Designing a nanobody against a winged helix domain

An aspartate on a beta strand stands out in a site built mostly from helices and loops. It belongs to the target, a winged helix DNA-binding domain-containing protein from Actinomycetes. All structures and binding effects described here are predicted by computation, and none has been measured.

Target sequence: MSEHPTNGLNDVVHQRHRLGILTIAAESERVEFSYLREALDLTGGNLSRHITVLNEAGLLDIEKGYEGRRPRTWVSITETGRTALATEIAALRALVARHEPKQQPASS

Starting nanobody: QLQLVESGGGLVQAGGSLRLSCTASGSANVLGWFRQGPGKEREFVAVIIIKNGTTYYVDSVKGRFTISRDNAKNTLYLQMNSLKSEDTAVYYCAARVAGRNGYKYWGKGTRVTVSS

Co-folded model of the target and the binder:
Amino acid sequence: MSEHPTNGLNDVVHQRHRLGILTIAAESERVEFSYLREALDLTGGNLSRHITVLNEAGLLDIEKGYEGRRPRTWVSITETGRTALATEIAALRALVARHEPKQQPASS
Amino acid sequence: QLQLVESGGGLVQAGGSLRLSCTASGSANVLGWFRQGPGKEREFVAVIIIKNGTTYYVDSVKGRFTISRDNAKNTLYLQMNSLKSEDTAVYYCAARVAGRNGYKYWGKGTRVTVSS
């Protein structure tokens, strides 16, 4: 009858690398592709695929440009992306609380 | 290419309800509602990811507004309940399409006024 916490998870966000991308992108106005690749230990191709999934879902924007004459790619989390991340974290928090003995927050 | 036509705006008393509709002429990856209140920047209200039906809402409308879609009619709805004066805005239907940043297609908007 009550909603199970996993009902707040979805396949776009609930994937190890895409969750990582969203959390890193939420910490700044924008994040360079190479930083994400190194931080998440991904190949460029694998990272590019995950970024495309997030962009197609409207959670991430992709900007291509230059630093001097060197091409650069940045990503930024969208407002919807911040909401999606918050929803994911709330679901995970509820799931964790359900499996922790006697660890109820005061506000319930 | 993609055309979005909103309807259903109007004047309503605080605590009342209103249902917005948006018909779309083609495919999108994400459909959503945005609003712009007097003197404010446009803000996201609710979106639905077409591929899997996942919805997201801005916190201020969560529990009061419901976004839904009728696939057969290619129509997006926003059911607005327990309306408050701060919900007064022009409401826009918008769409993201594959491989592009941002919402590329917008309706003309429908005005919602909530009186106290």

Residues are numbered sequentially along each chain, not by an antibody scheme. The aspartate is the target's D61, and I62 follows it on the strand. The site also includes helical N55, E56 and A57, the adjoining loop residue G58, a helical face bearing E79, T80, T83, A84 and T87, and a loop from L9 to V12.

Initially, the binder's third variable loop, CDR3, meets target D61 through R96, N101 and G102. Binder V30 and I49 rest against target A57, while binder F44, T54 and Y56 cover the helical face and the loop around target N10. Each design mutates the template, meaning the best design so far, which at first is the starting nanobody. All mutations are in the binder.

Problem. What does G102H, in CDR3, do to predicted binding?

Solution. The design is a poorer predicted binder, so G102 stays. The glycine's backbone hydrogen-bonds to target D61, and histidine keeps that bond while adding one from its side chain. The contacts therefore do not explain the loss, though the loop may need glycine's small size or flexibility.

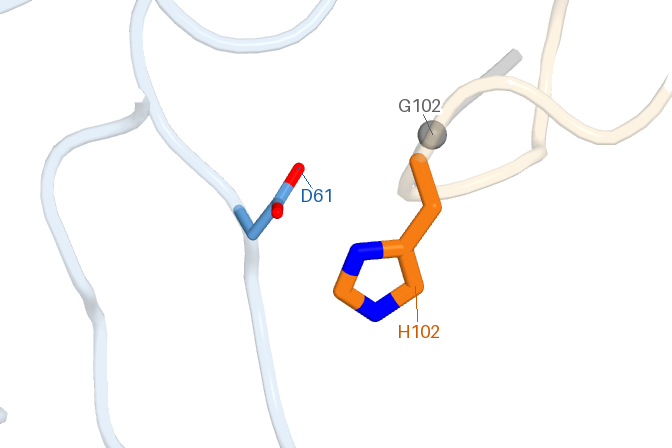
G102H beside target D61, with the old residue in gray, the new side chain in orange and the target in blue. Only one of the repeated predictions is pictured each time, with dashes for its possible hydrogen bonds; the text goes by what most predictions agree on, which may be fewer bonds.

Problem. Y56V/R96H shrinks a side chain just after CDR2 and replaces a CDR3 arginine. How does it fare?

Solution. It is a better predicted binder and becomes the template. Binder Y56 hydrogen-bonds to target N10 and lies against T80 and A84; valine gives up the bond and settles against T83 and A84. Binder H96 loses arginine's salt bridge to target D61 but keeps the hydrogen bond to the N55 backbone and the contact with G58.

Elsewhere, binder F44 gains contact with target T80, binder A98 meets target E56, and the backbone of binder G99 bonds to target N55. Smaller side chains may let the surfaces sit closer, but neither mutation can be credited alone.

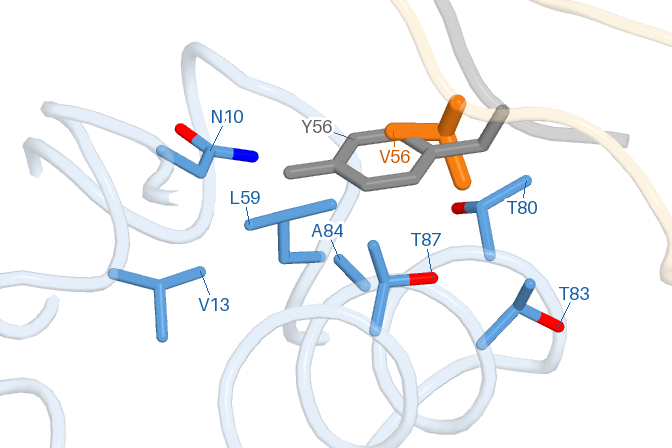
Y56V with target N10, T80, T83, A84 and their neighbors.

Problem. V30L adds one carbon to a CDR1 side chain. Does it matter?

Solution. The result is a much poorer predicted binder, and V30 remains. Valine sits against target A57, whereas the leucine design cannot be placed reliably on the target. The space beside that alanine probably suits only a compact side chain.

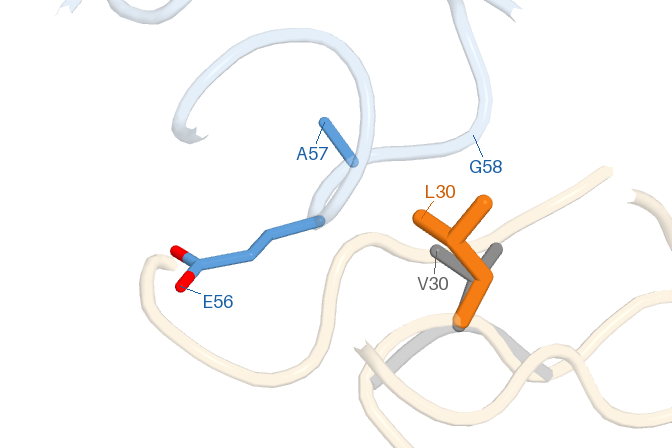
V30L laid onto the template's pose, near target E56, A57 and G58.

Problem. What follows from N101S/G102R, at adjacent CDR3 positions?

Solution. This far poorer predicted binder is set aside. In the template, N101 contacts target D61 and hydrogen-bonds to the I62 backbone, while binder G102 only grazes D61. An arginine near an aspartate looks attractive, yet no dependable complex emerges. Serine may be too short, arginine too bulky, or both.

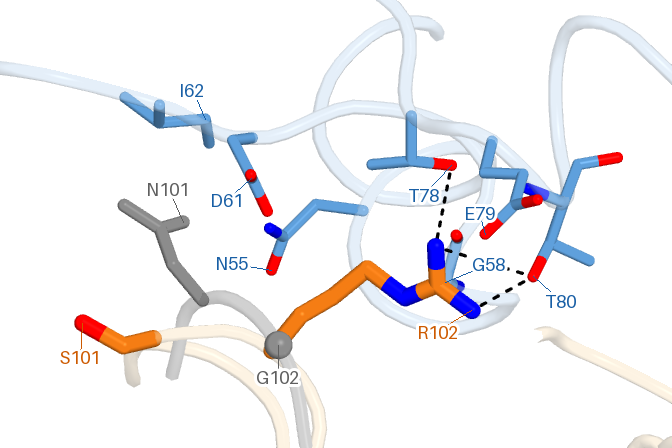
N101S/G102R with target residues including N55, D61 and I62.

Problem. V30R puts a long, positive side chain in CDR1. What happens?

Solution. The design is a much poorer predicted binder and is dropped. Valine's fit against target A57 gives way to an uncertain binding mode. Target E56 offers a negative charge nearby, but size seems to matter more, as with leucine.

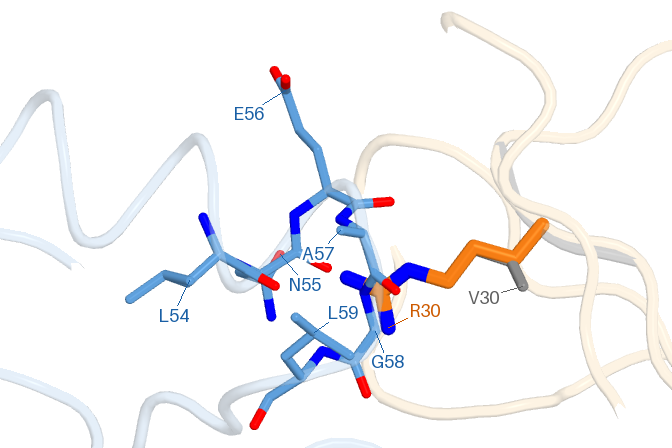
V30R overlaid on the template's pose, beside target L54 through L59.

Problem. Y103F removes a hydroxyl group from CDR3. What is the effect?

Solution. It makes a far poorer predicted binder, so Y103 is retained. Either ring only brushes target T80. The losses lie elsewhere: binder A98 leaves target E56, and the backbones of binder G99 and R100 lose their hydrogen bonds to target N55. The hydroxyl may help hold CDR3 in shape.

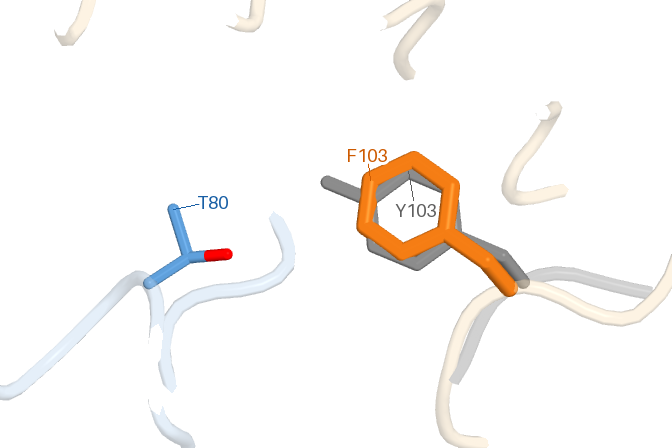
Y103F beside target T80.

Problem. How does N29S, a shorter polar residue in CDR1, compare with the template?

Solution. It is a better predicted binder, and S29 is carried forward. Asparagine hardly reaches target E56, whereas serine lies against it and hydrogen-bonds to its backbone. The shorter side chain apparently puts its polar group at a suitable distance from the helix.

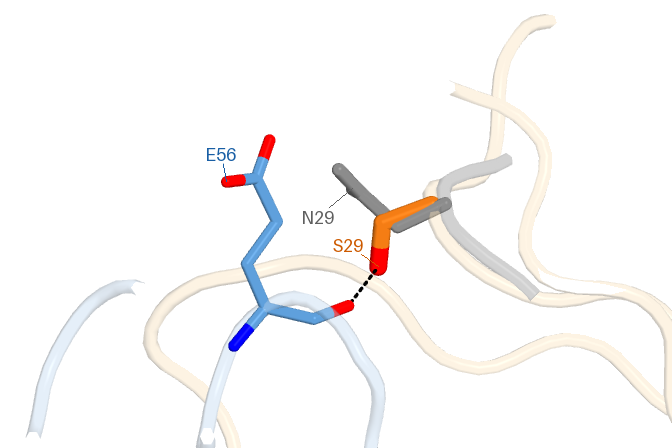
N29S beside target E56.

Problem. H96S/G102F shrinks one CDR3 residue and enlarges another. How does the trade work out?

Solution. It yields a much poorer predicted binder, and the template stands. There, H96 engages the target's N55 backbone and G58, and the G102 backbone bonds to target D61. The mutant has no trustworthy placement, and either change could be responsible.

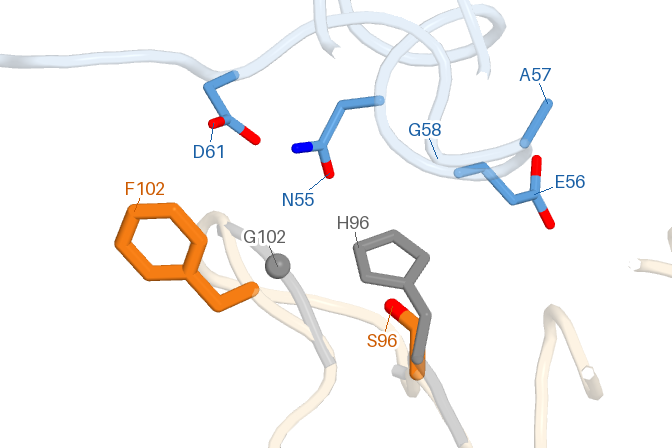
H96S/G102F laid onto the template's pose, with target N55 through G58 and D61.

Problem. What if H96Y exchanges one aromatic ring for another?

Solution. Tyrosine gives a far poorer predicted binder and is not kept. Histidine bonds to the backbone of target N55 while resting on G58, but with tyrosine the complex is unresolved. A larger rigid ring may not fit where histidine, or the original flexible arginine, can.

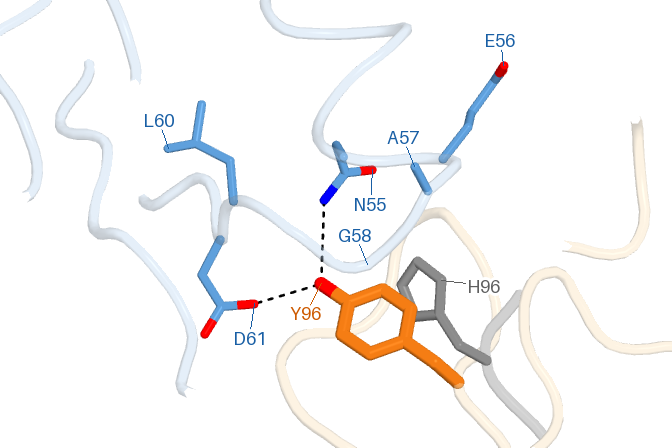
H96Y with target N55, G58, D61 and their neighbors.

Problem. N101T swaps one neutral polar residue for another. What is the outcome?

Solution. The design is a much poorer predicted binder, so N101 stays. Asparagine lies against target D61 and bonds to the I62 backbone; the threonine design finds no reliable position. Threonine branches early and lacks the amide, so it probably cannot meet the strand in the same way.

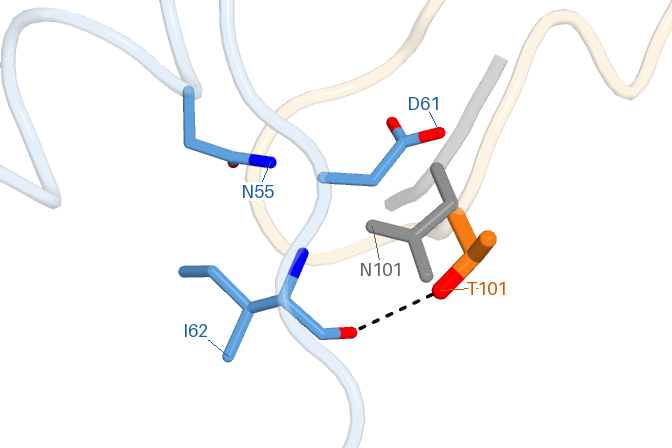
N101T with target N55, D61 and I62.

Problem. H96G/N101T pairs that threonine with a glycine. How does the combination do?

Solution. It too is a far poorer predicted binder and is discarded. The side chains that bond to the backbones of target N55 and I62 are gone, and the docking is uncertain. Since N101T is already very costly alone, glycine's share is unknown.

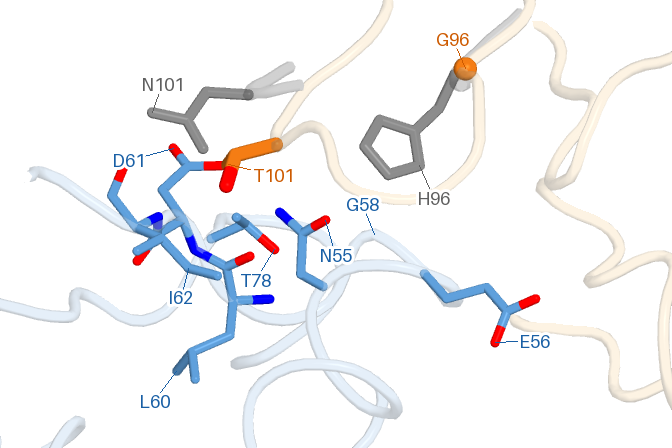
H96G/N101T overlaid on the template's pose, near target N55, G58, D61 and I62.

Problem. A98N introduces an amide into CDR3. Is it better or poorer?

Solution. It is a much poorer predicted binder, leaving A98 in place. Alanine's methyl group nestles against target E56. Asparagine could in principle bond to that glutamate, but no convincing complex is predicted, which suggests there is little room.

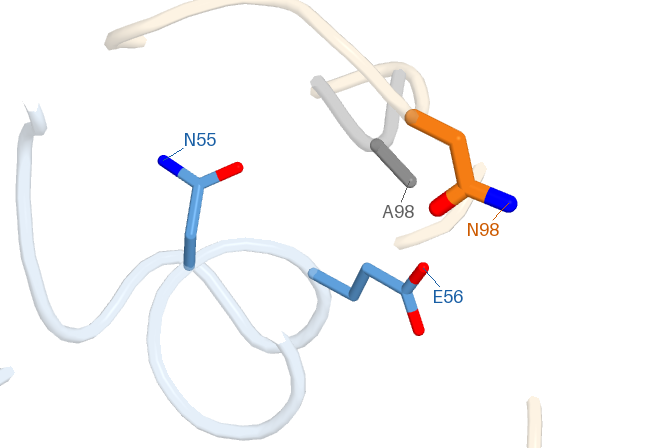
A98N beside target N55 and E56.

Problem. What does N101P do by stiffening the CDR3 backbone?

Solution. Proline makes a far poorer predicted binder and is not adopted. It has no donor to replace asparagine's hydrogen bond to the backbone of target I62, and it may also bend the loop away from D61. The model cannot settle on a binding arrangement.

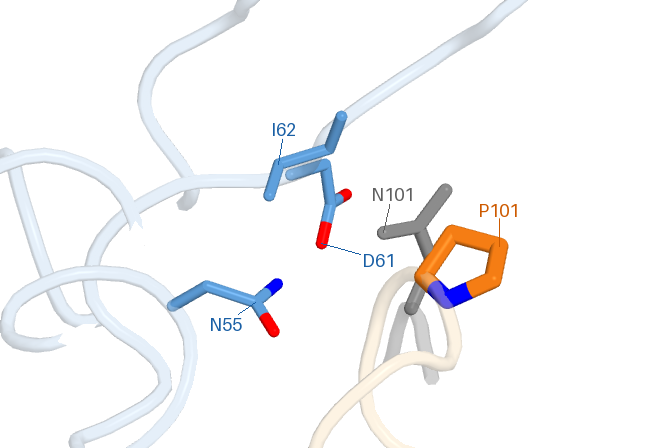
N101P with target N55, D61 and I62.

Problem. V47T/I49F adds a hydroxyl and an aromatic ring around the start of CDR2. What results?

Solution. A much poorer predicted binder results, and neither mutation is kept. Binder V47 contacts target T80 and binder I49 contacts target A57, but the mutant's contacts cannot be assigned. Added polarity or added bulk could disturb this nonpolar patch.

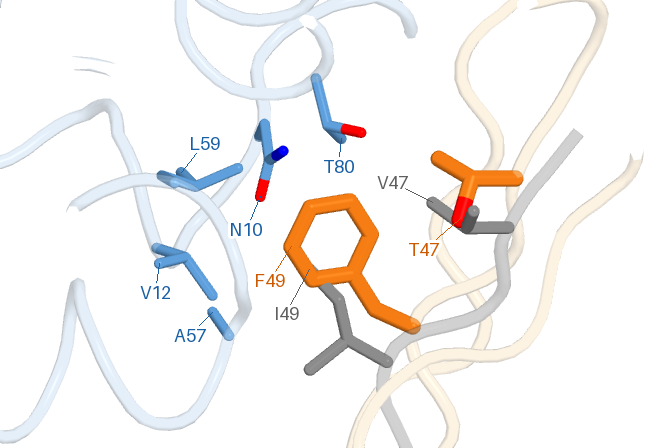
V47T/I49F with target N10, V12, A57, L59 and T80.

Problem. How does an aromatic side chain in CDR1, V30Y, perform?

Solution. The design is a far poorer predicted binder, and valine again remains. Its contact with target A57 is replaced by no well-defined interface. Leucine, arginine and tyrosine differ in chemistry but are all larger than valine, so crowding is the simplest inference.

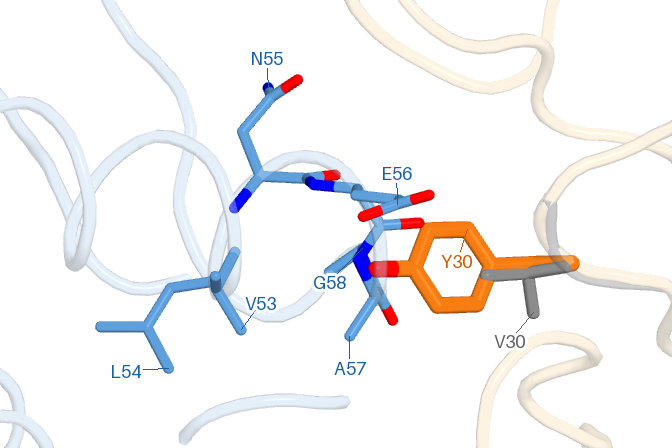
V30Y laid onto the template's pose, beside target V53 through G58.

Problem. H96W offers the target a broader ring surface. What is predicted?

Solution. Tryptophan produces a much poorer predicted binder, so H96 is retained. Histidine's contacts with target N55 and G58 have no dependable counterpart in the mutant. As with tyrosine, the ring is probably too large to lie so close to the target's backbone.

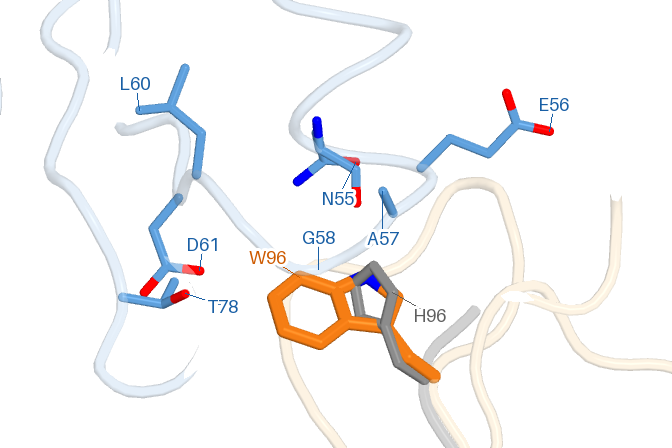
H96W overlaid on the template's pose, near target N55, G58 and D61.

Problem. A98D/N101R places opposite charges in CDR3. How does this design fare?

Solution. It is a far poorer predicted binder, and the template is unchanged. Binder A98 adjoins target E56, which could crowd or repel an aspartate. Arginine might pair with target D61, but it replaces the asparagine that bonds to target I62. With the complex uncertain, neither explanation can be singled out.

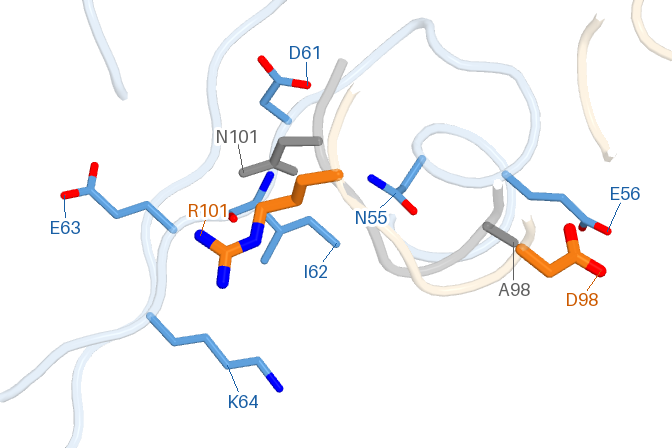
A98D/N101R with target N55, E56 and D61 through K64.

Problem. T54E brings a negative charge into CDR2. What does it do?

Solution. The design is a better predicted binder and becomes the template. Threonine contacts target N10. Glutamate keeps that contact, extends to target D11 and hydrogen-bonds to its backbone. This brings like charges close together, but the added reach and bond appear to outweigh the repulsion.

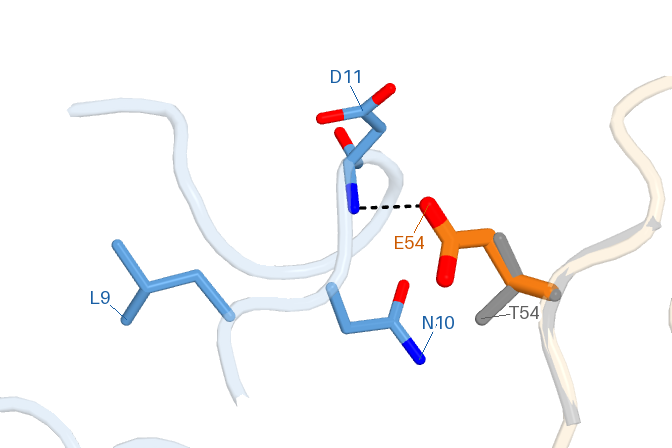
T54E with target L9, N10 and D11.

Problem. V56Y/N101D restores the original tyrosine and turns a CDR3 amide into an acid. How does it compare?

Solution. It is a much poorer predicted binder and is set aside. In the template, V56 lies against target T83 and A84, and N101 meets target D61 and I62; the mutant cannot be positioned with confidence. Aspartate lacks the amide's donor and may repel D61, while tyrosine may crowd the helix, but their effects are not separated.

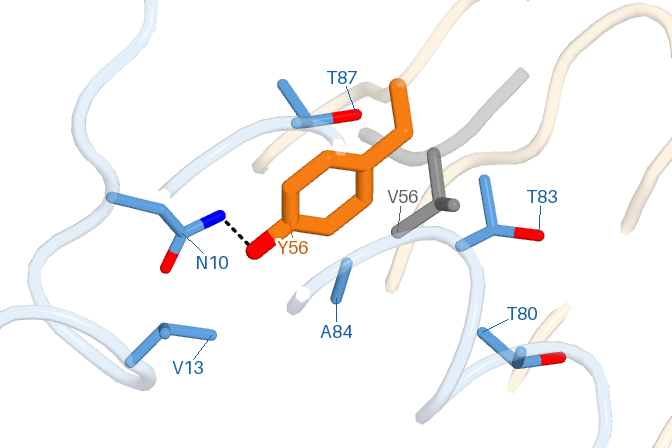
V56Y with target N10, V13, T80, T83, A84 and T87.

The best design overall carries N29S/T54E/Y56V/R96H. It is a far better predicted binder than the starting nanobody, and its interface is modelled with confidence.

Final sequence: QLQLVESGGGLVQAGGSLRLSCTASGSASVLGWFRQGPGKEREFVAVIIIKNGETVYVDSVKGRFTISRDNAKNTLYLQMNSLKSEDTAVYYCAAHVAGRNGYKYWGKGTRVTVSS

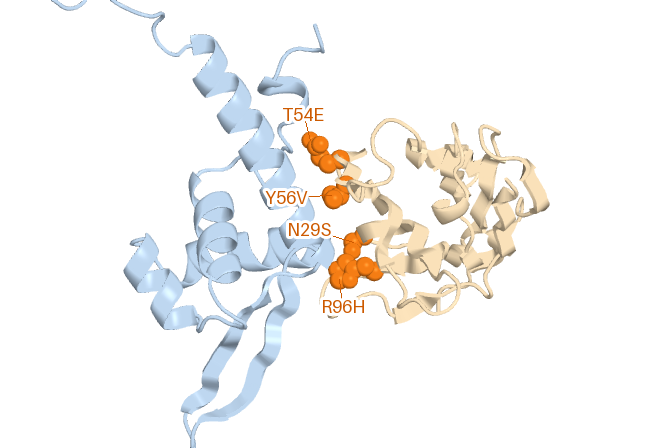
The final complex, with the target in pale blue, the binder in pale orange and the side chains that differ from the start as orange spheres.

The predictions favor a binder that fits closely and hydrogen-bonds to the target's backbone. Small polar S29 does this at target E56, longer E54 at target D11, the compact ring of H96 at target N55, and the amide of N101 at target I62. The binder's own backbone also contributes, through G99 and R100 to target N55 and through G102 to target D61. Glycine is preferred at binder position 102, and tyrosine at 103, where it may support the loop.

For nonpolar contacts, the predictions favor modest side chains: binder V30 against target A57, binder A98 against target E56, and binder V56, introduced together with H96, against target T83 and A84. Binder F44 and V47 cover the helix around target T80, and binder I49 also meets A57. Binder K51 forms a salt bridge with target E56 and binder K62 bonds to target T87, although no mutation tests either lysine or F44.

The changes to avoid, on these predictions, are larger residues at binder positions 30 and 98, bigger rings at 96, replacement of N101 or G102, and loss of the Y103 hydroxyl. On this surface, size and backbone hydrogen bonding appear to be better guides than matching charges.